Target, the probable chemoreceptor glutamine deamidase CheD from bacteria: MDEVVRIGIAEYAVSQKPIILRTAGLGSCVGVIIYDQERGLSSMAHVMLPDSTISRNIALEIGKFADTAVVELARRLRQSGAIRLRAKIAGGAQMFQFKYEHESMRIGERNIAAVKLALRKANVPLVAEDVGGTNGRTIEFHSQTGRLVIRTVNVGTLEI

Starting design, an 88-residue minibinder: MIFGGFYELVKNAEGLDTEKERDDFIDLLFYILKLLEKKAKTKEDLAQFKLGQAFVAKLDANKSKEAFEKEKKEFVKNYEKLEKEFSQ

In silico complex, binder last:
């Protein structure tokens, strides 16, 4: 059984050993996995917001924003010898009904778009995704298999 | 009414028991205000933006749970008062 490491909201982790990276509470947040399976390198971020322009201390908030999180994950893995990076993402749901909903409140959609843009800029191919919808998700990335297990509330379990 | 979602988010906020949770919530509110500022057009929109901006600034200055609960109650009261004034 591989060790399970839990990543909280706006946090990230990088691993060079066999591991299961887990995060829960993916409503409008996006779980981002970047990995090199052949080299046993994996990472996960629980991205909360699309861009770091509002950050007053980026060094303390690297995992919170799509732009800084993706850059850091790719950087850390490449420094560890990664050659063939791949990405998978999940989350970005619209979780709440508001009486006076406005499109600016669709943070999930903005997070999905920002993560995809950041991955493209980092030259990390996105090879699978399970995004959007209206239900929360819990995800586990299994470094040994490259599989992302996704449990979606009221829906069930999917592997991608 | 472009600020209704912001109001509902603040009004219904519960938990936020750690400073990290409150700081993350403050960042979310700043982000939403930034987006809504670009779309604020009416006198009501601008007045509501000003209330939201002042509220978030006060939370950022004092991130204690006590300050959060106090400022949340004041914001909700003032927003509802403002909404009534513009509906007359």
């Amino acid at each position: 059984m591989d060790e399970v490491v839990r990543i909280g909201i706006a946090e990230y982790a990088v691993s060079q050993k066999p591991i299961i990276l887990r995060t829960a509470g993916l409503g409008s947040c996006v779980g981002v996995i970047i990995y090199d399976q052949e080299r046993g390198l994996s990472s996960m971020a629980h991205v909360m917001l699309p861009d770091s322009t509002i950050s007053r201390n980026i060094a303390l908030e690297i995992g919170k924003f799509a732009d800084t999180a993706v850059v850091e994950l790719a950087r850390r893995l490449r420094q560890s010898g990664a050659i063939r990076l791949r990405a998978k993402i999940a989350g970005g749901a619209q979780m709440f009904q508001f009486k006076y909903e406005h499109e600016s409140m669709r943070i999930g959609e903005r997070n999905i778009a920002a993560v995809k843009l950041a991955l493209r800029k980092a030259n990390v191919p996105l090879v699978a995704e399970d995004v959007g919808g209206t239900n929360g998700r819990t995800i586990e990335f299994h470094s040994q298999t490259g599989r992302l297990v996704i449990r979606t509330v009221n829906v069930g379990t999917l592997e991608i | 009414m472009i600020f209704g979602g912001f109001y509902e988010l603040v009004k219904n906020a519960e938990g936020l028991d750690t400073e990290k949770e409150r700081d993350d919530f403050i960042d979310l509110l700043f982000y939403i205000l930034k987006l809504l500022e670009k779309k604020a057009k009416t006198k009501e929109d601008l007045a509501q933006f000003k209330l939201g901006q002042a509220f978030v600034a006060k939370l950022d200055a004092n991130k204690s749970k006590e300050a959060f609960e106090k400022e949340k109650k004041e914001f909700v009261k003032n927003y509802e008062k403002l909404e009534k004034e513009f509906s007359q």

The site on CheD offers nonpolar side chains, including M48, L49, F96, F98, M105 and I107, alongside the charged R56, E61, K64 and R110. The binder meets it mainly with its second helix, helped by its first. Every structure here is predicted, and every effect on binding is computed from those structures rather than measured. Each candidate is built on the running best, and changes are always to the binder.

Give me a call on N12->R with K39->E: keep, cut, or indifferent? Keep; predicted binding improves, and both changes carry forward. On the first helix, R12 reaches the target's F98, where the shorter asparagine had no stable partner. On the second, position 39 lies against the target's H102 with either charge. Arginine's reach may explain the gain, but neither change is tested alone.

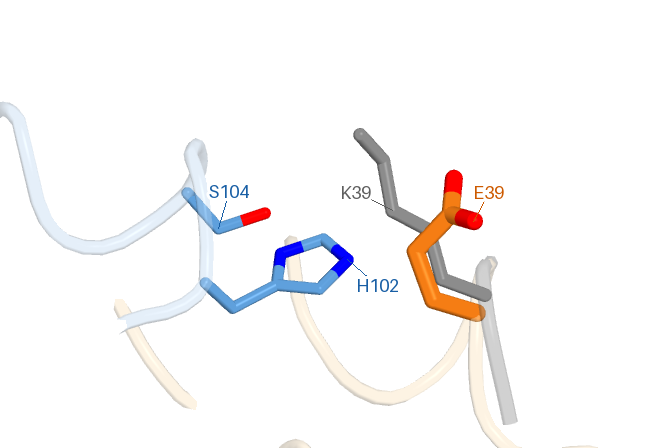
K39->E beside the target's H102 and S104, with the old side chain gray, the new one orange and target residues blue. Dashes in these pictures mark polar contacts in a single prediction; the text counts only contacts that most of the models share.

How would you rate K20->V with D27->W: helps, hurts, or neutral? It hurts predicted binding badly, and no reliable complex emerges. On the second helix, K20 had hydrogen-bonded to the backbone of the target's I9, and D27 had formed salt bridges with its R56 and K64. Neither replacement can supply those interactions.

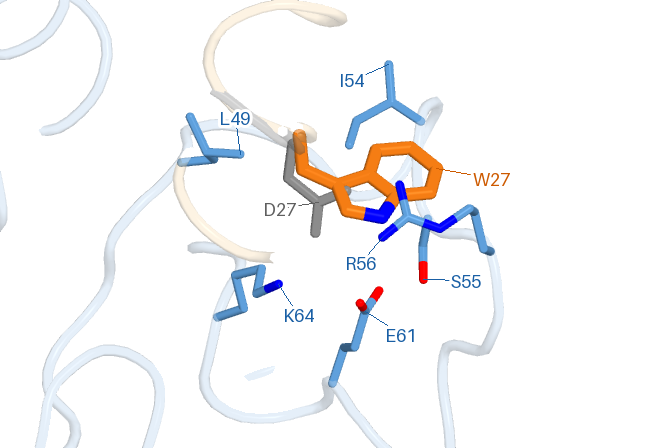
D27->W, overlaid on the earlier pose, near the target's I54, R56, E61 and K64.

Is binding lost with E8->Y, D27->N and K63->D? Yes, it is predicted to fall steeply, leaving the binder's placement uncertain. E8 had rested on the target's F98, and loop residue K63 sat near the like-charged target R56. Removing D27's charge may outweigh any relief at 63, though the effects cannot be separated.

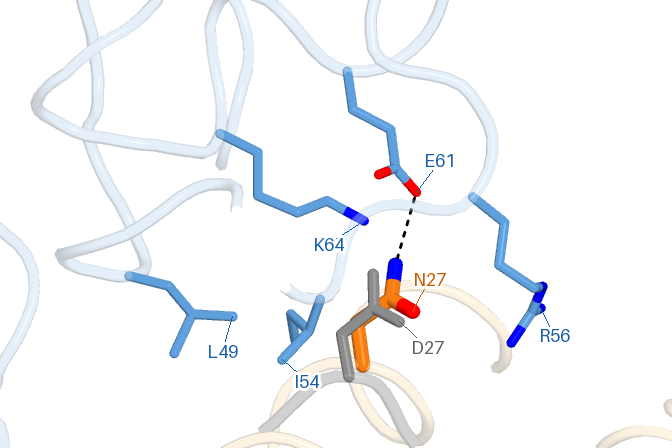
D27->N near the target's I54, R56, E61 and K64.

Would you keep or cut I2->H, F6->W and E8->W? Cut; modelled binding worsens. Near the binder's N terminus, position 2 still meets the target's H102, and position 6 still only grazes its M105. W8 trades the target's F98 for Y100, while the binder's L36 leaves target H102. The larger rings seem to rearrange the packing without improving it.

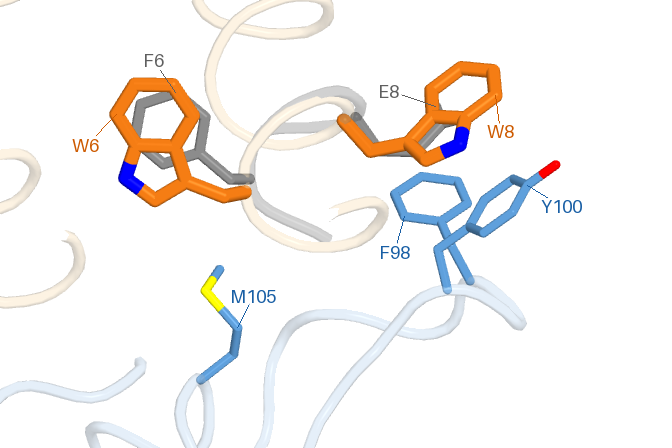
E8->W and F6->W beside the target's F98, Y100 and M105.

Does L9->I with L35->H help, hurt, or do neither? It hurts in the prediction. I9 adds the target's M105 to its contact with F96, but the binder's R12 shifts off target F98. On the second helix, H35 merely brushes the target's S104 and R110, where leucine had nestled. Either disturbance could be responsible.

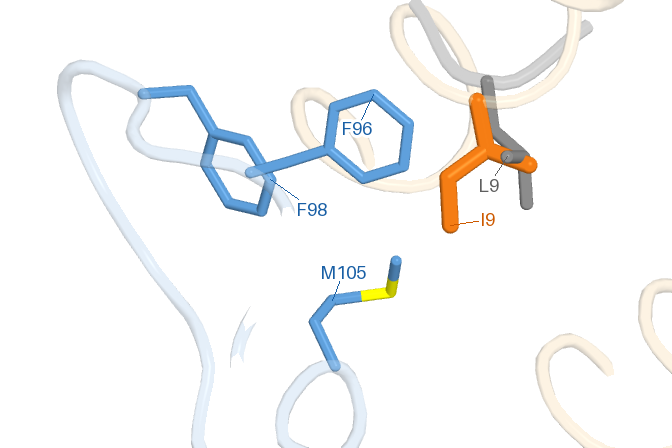
L9->I among the target's F96, F98 and M105.

Is binding lost with K20->E, L28->F and Y31->K? Yes, computed binding drops sharply, with no trustworthy pose. Y31 had lain against the target's L49, P50 and I107, a nonpolar patch likely to suit lysine poorly. Reversing the charge at 20 and enlarging the lightly engaged L28 may add to the cost.

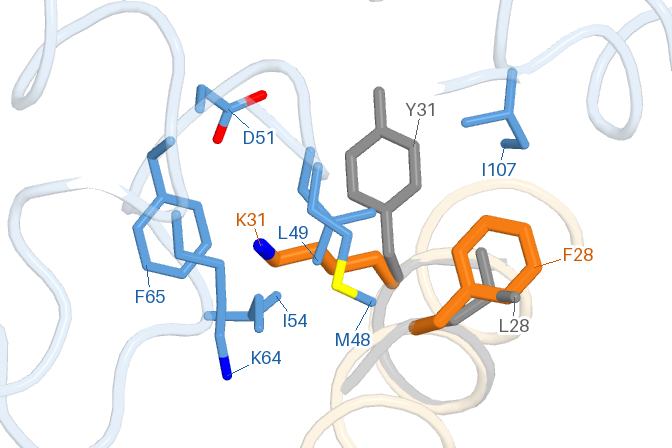
Y31->K and L28->F, overlaid on the earlier pose, near the target's M48, L49, I54 and I107.

What is your call on M1->V, D24->L and L35->F? Cut; predicted binding worsens. V1 loses a faint touch on the target's Y100, while L24 gains the target's I9 and F35 its H102. However, the salt bridge from 24 to target K64 disappears, and the binder's K20 swaps its backbone bond for target E11. The extra packing apparently fails to compensate.

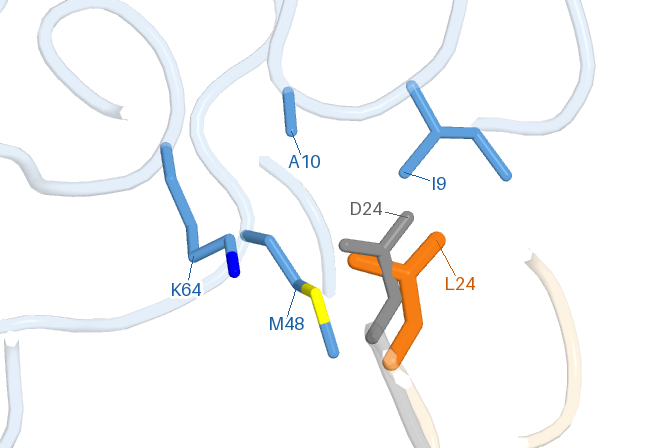
D24->L beside the target's I9, M48 and K64.

How do you rate D23->E with D24->N? It helps predicted binding, and this becomes the running best. N24 stays on the target's M48 and replaces the salt bridge to its K64 with a hydrogen bond. E23 gives up target R56 but also escapes the like charge of target E61. Farther along the helix, Y31 gains a hydrogen bond to target D51 and I32 meets target I107, suggesting a small reseating.

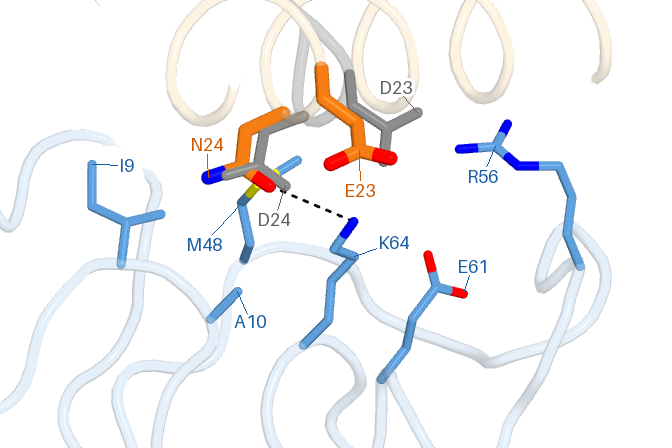
D24->N and D23->E near the target's M48, R56, E61 and K64.

Does binding suffer with R12->N and N24->F? Yes, it declines in the model. N12 no longer reaches the target's F98. F24 lies against the target's I9, C29 and M48 but cannot hydrogen-bond to its K64, so either lost contact may matter.

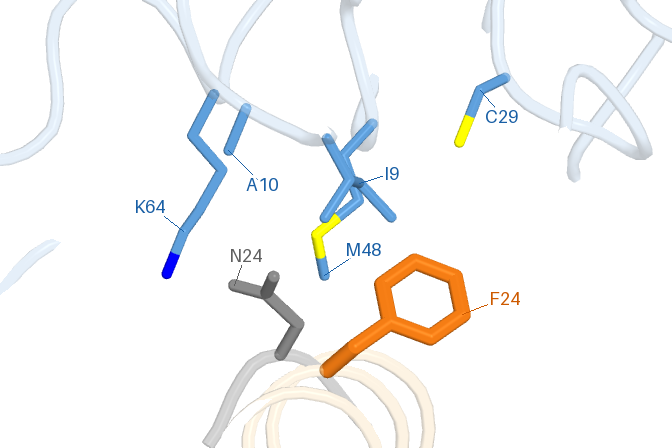
N24->F among the target's I9, C29, M48 and K64.

Keep, cut, or indifferent for K20->R with L28->V? Cut; binding is expected to weaken. Despite retaining the charge, R20 loses lysine's salt bridge to the target's E11. The shorter V28 falls away from target I107, and the binder's Y31 loses its bond to target D51. Even conservative changes can upset the fit.

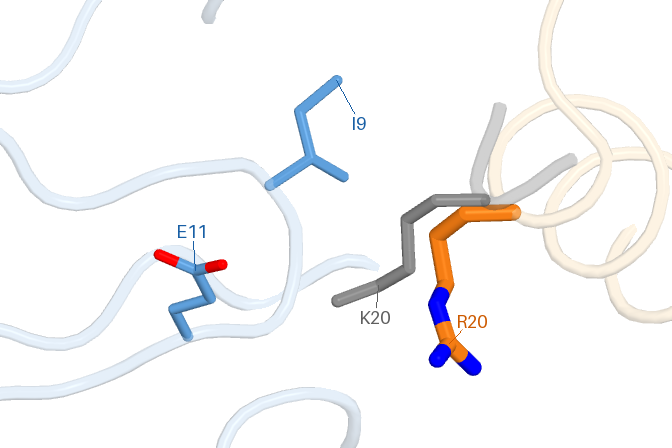
K20->R beside the target's I9 and E11.

Does D27->W with F30->S help or hurt? It hurts computed binding. W27 settles against the target's I54, K64 and F65 but forfeits the salt bridges to its R56 and K64. Little S30 loses target I54, and the binder's D60 releases target R56. Bulk at 27 seems a poor substitute for charge.

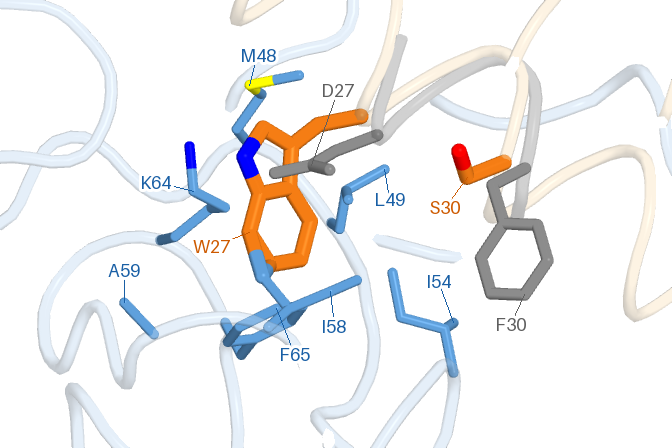
D27->W and F30->S near the target's I54, K64 and F65.

Is binding lost with E23->D, E39->D and L59->T? No, the predicted gain is large, and all three join the running best. D23 engages the target's R56 through a salt bridge and a backbone hydrogen bond. Nearby, the binder's K20, I26 and F30 pick up the target's E61, R56 and S55, respectively. D39 hydrogen-bonds to target H102 despite the nearby target E103, while T59, on the third helix, has no lasting contact. The shorter acids plausibly fit better, though no single change can claim the credit.

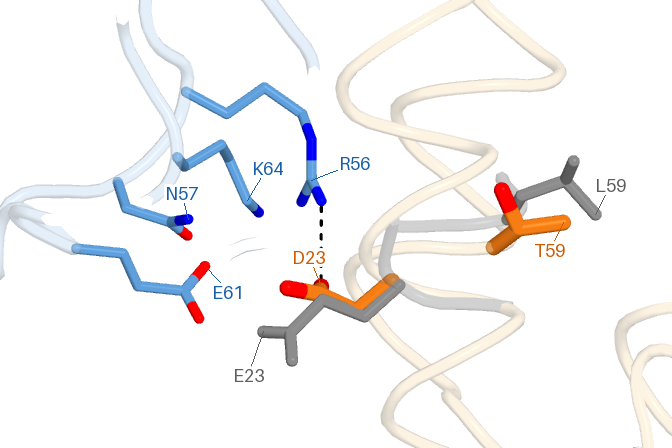
E23->D and L59->T, with the target's R56, N57, E61 and K64.

What call would you make on K11->E with F30->Y? Indifferent; predicted binding is about flat, so neither is retained. Position 11 has no steady partner either way, and tyrosine's ring covers the target's I54, S55 and R56 as phenylalanine's does.

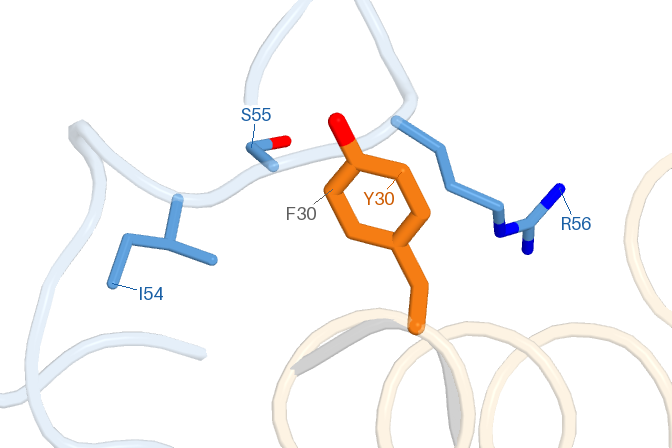
F30->Y beside the target's I54, S55 and R56.

Is L9->V with L36->T helpful, harmful, or neutral? Roughly neutral in the model, and the running best stands. V9 keeps the target's F96 but loses its M105, while T36 stays on target H102 and hydrogen-bonds to target S104. The new bond may offset the lost packing.

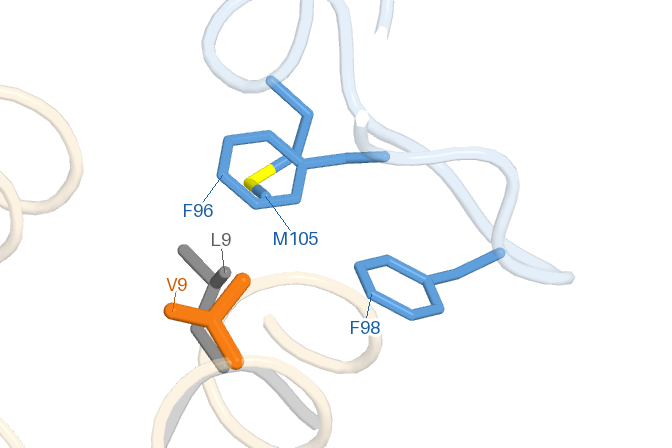
L9->V near the target's F96, F98 and M105.

Is binding lost with M1->L, N24->D and I26->E? Yes, the predicted decline is large. L1 loosens from the target's Y100, and D24 regains a salt bridge to its K64. E26 loses isoleucine's contact with target R56, and the binder's D23 lets go of that arginine too. Added acids may overload an already negative stretch facing the target's E61.

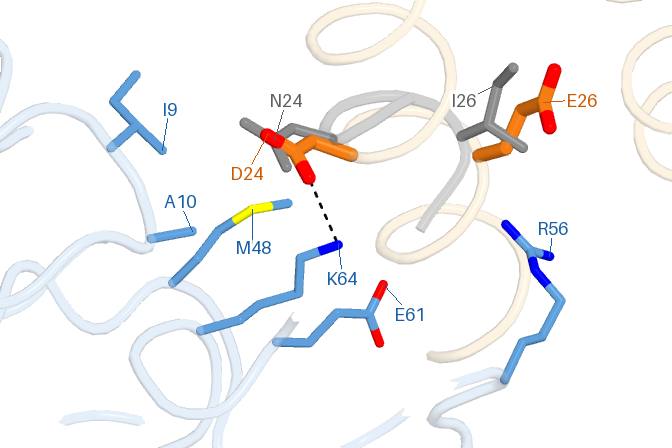
N24->D and I26->E near the target's M48, R56, E61 and K64.

Would you keep L9->M with S64->E, or cut it? Cut; modelled binding is far worse. M9 retains the target's F96 and M105, and binder loop position 64 has no stable partner before or after. Elsewhere, K20's salt bridge, D23's backbone bond and I26's packing all vanish from the binder's interface. Contacts at the changed positions do not explain why.

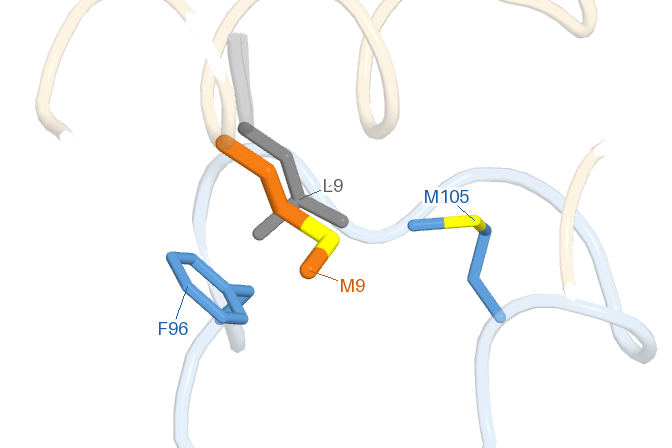
L9->M beside the target's F96 and M105.

How would you rate D23->E with L35->E? It hurts predicted binding. E35 gains a salt bridge to the target's R110, but E23 abandons its R56, and the binder's K20, I26 and F30 each shed a contact. With asparagine at 24, the shorter acid appears to suit position 23 better.

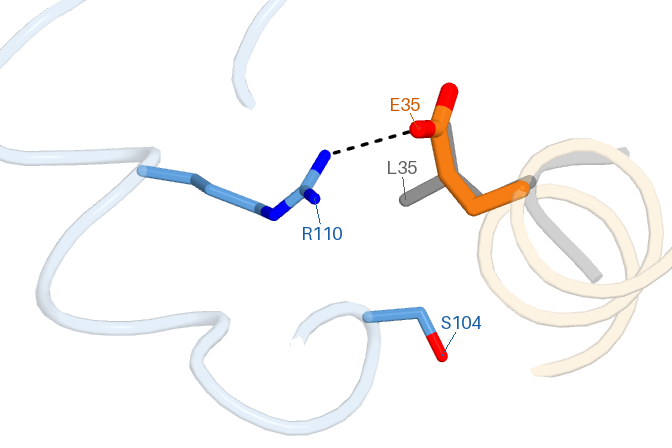
L35->E beside the target's S104 and R110.

Does binding fall with R12->L, N24->F and L35->H? Yes, it is computed to decline. L12 misses the target's F98, and F24 exchanges the bond to target K64 for more nonpolar contact. H35 leaves target R110 for I54. Any of these could contribute.

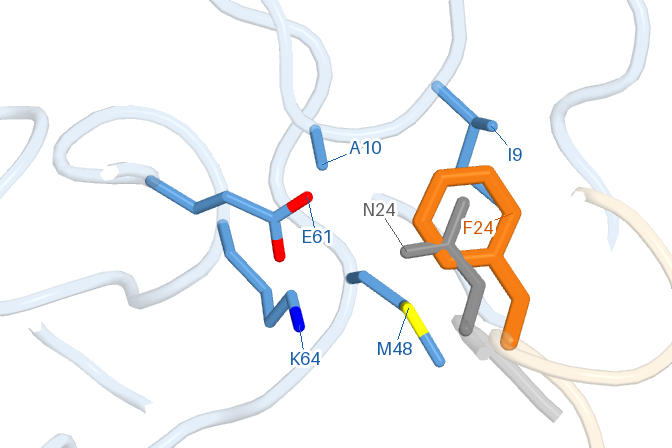
N24->F among the target's I9, A10, M48 and K64.

The best design overall carries N12->R, D24->N, K39->D and L59->T, and is predicted, with a confident interface, to bind far better than the start: MIFGGFYELVKRAEGLDTEKERDNFIDLLFYILKLLEKDAKTKEDLAQFKLGQAFVAKTDANKSKEAFEKEKKEFVKNYEKLEKEFSQ

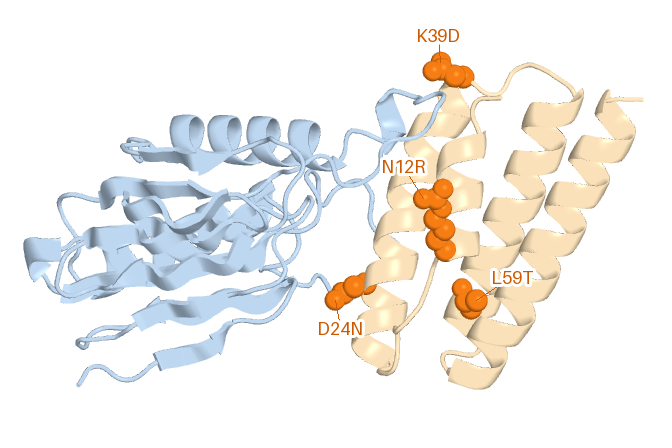
The whole final complex, with the target pale blue, the binder pale orange and side chains that differ from the start as orange spheres.

The predictions favor a second helix that begins with polar contacts: lysine at 20 for the target's E61, aspartates at 23 and 27 for its R56 and K64, and asparagine at 24 to meet its M48 and K64. They favor nonpolar or aromatic side chains at 26, 28, 30, 31, 32 and 35, covering the target's L49–R56 loop and S104–R110 helix, followed by aspartate at 39 for its H102. On the first helix, leucine at 9 and a long arginine at 12 suit the target's F96, M105 and F98.

Tyrosine at 30 appears tolerated, as does valine at 9 paired with threonine at 36. Because the changes come in groups, single-position preferences remain inferences. With that caution, the predictions argue against removing the charge at 27, putting greasy residues at 24, adding acids at 24 and 26 together, or replacing the binder's K20, Y31 or L35 with the alternatives tried.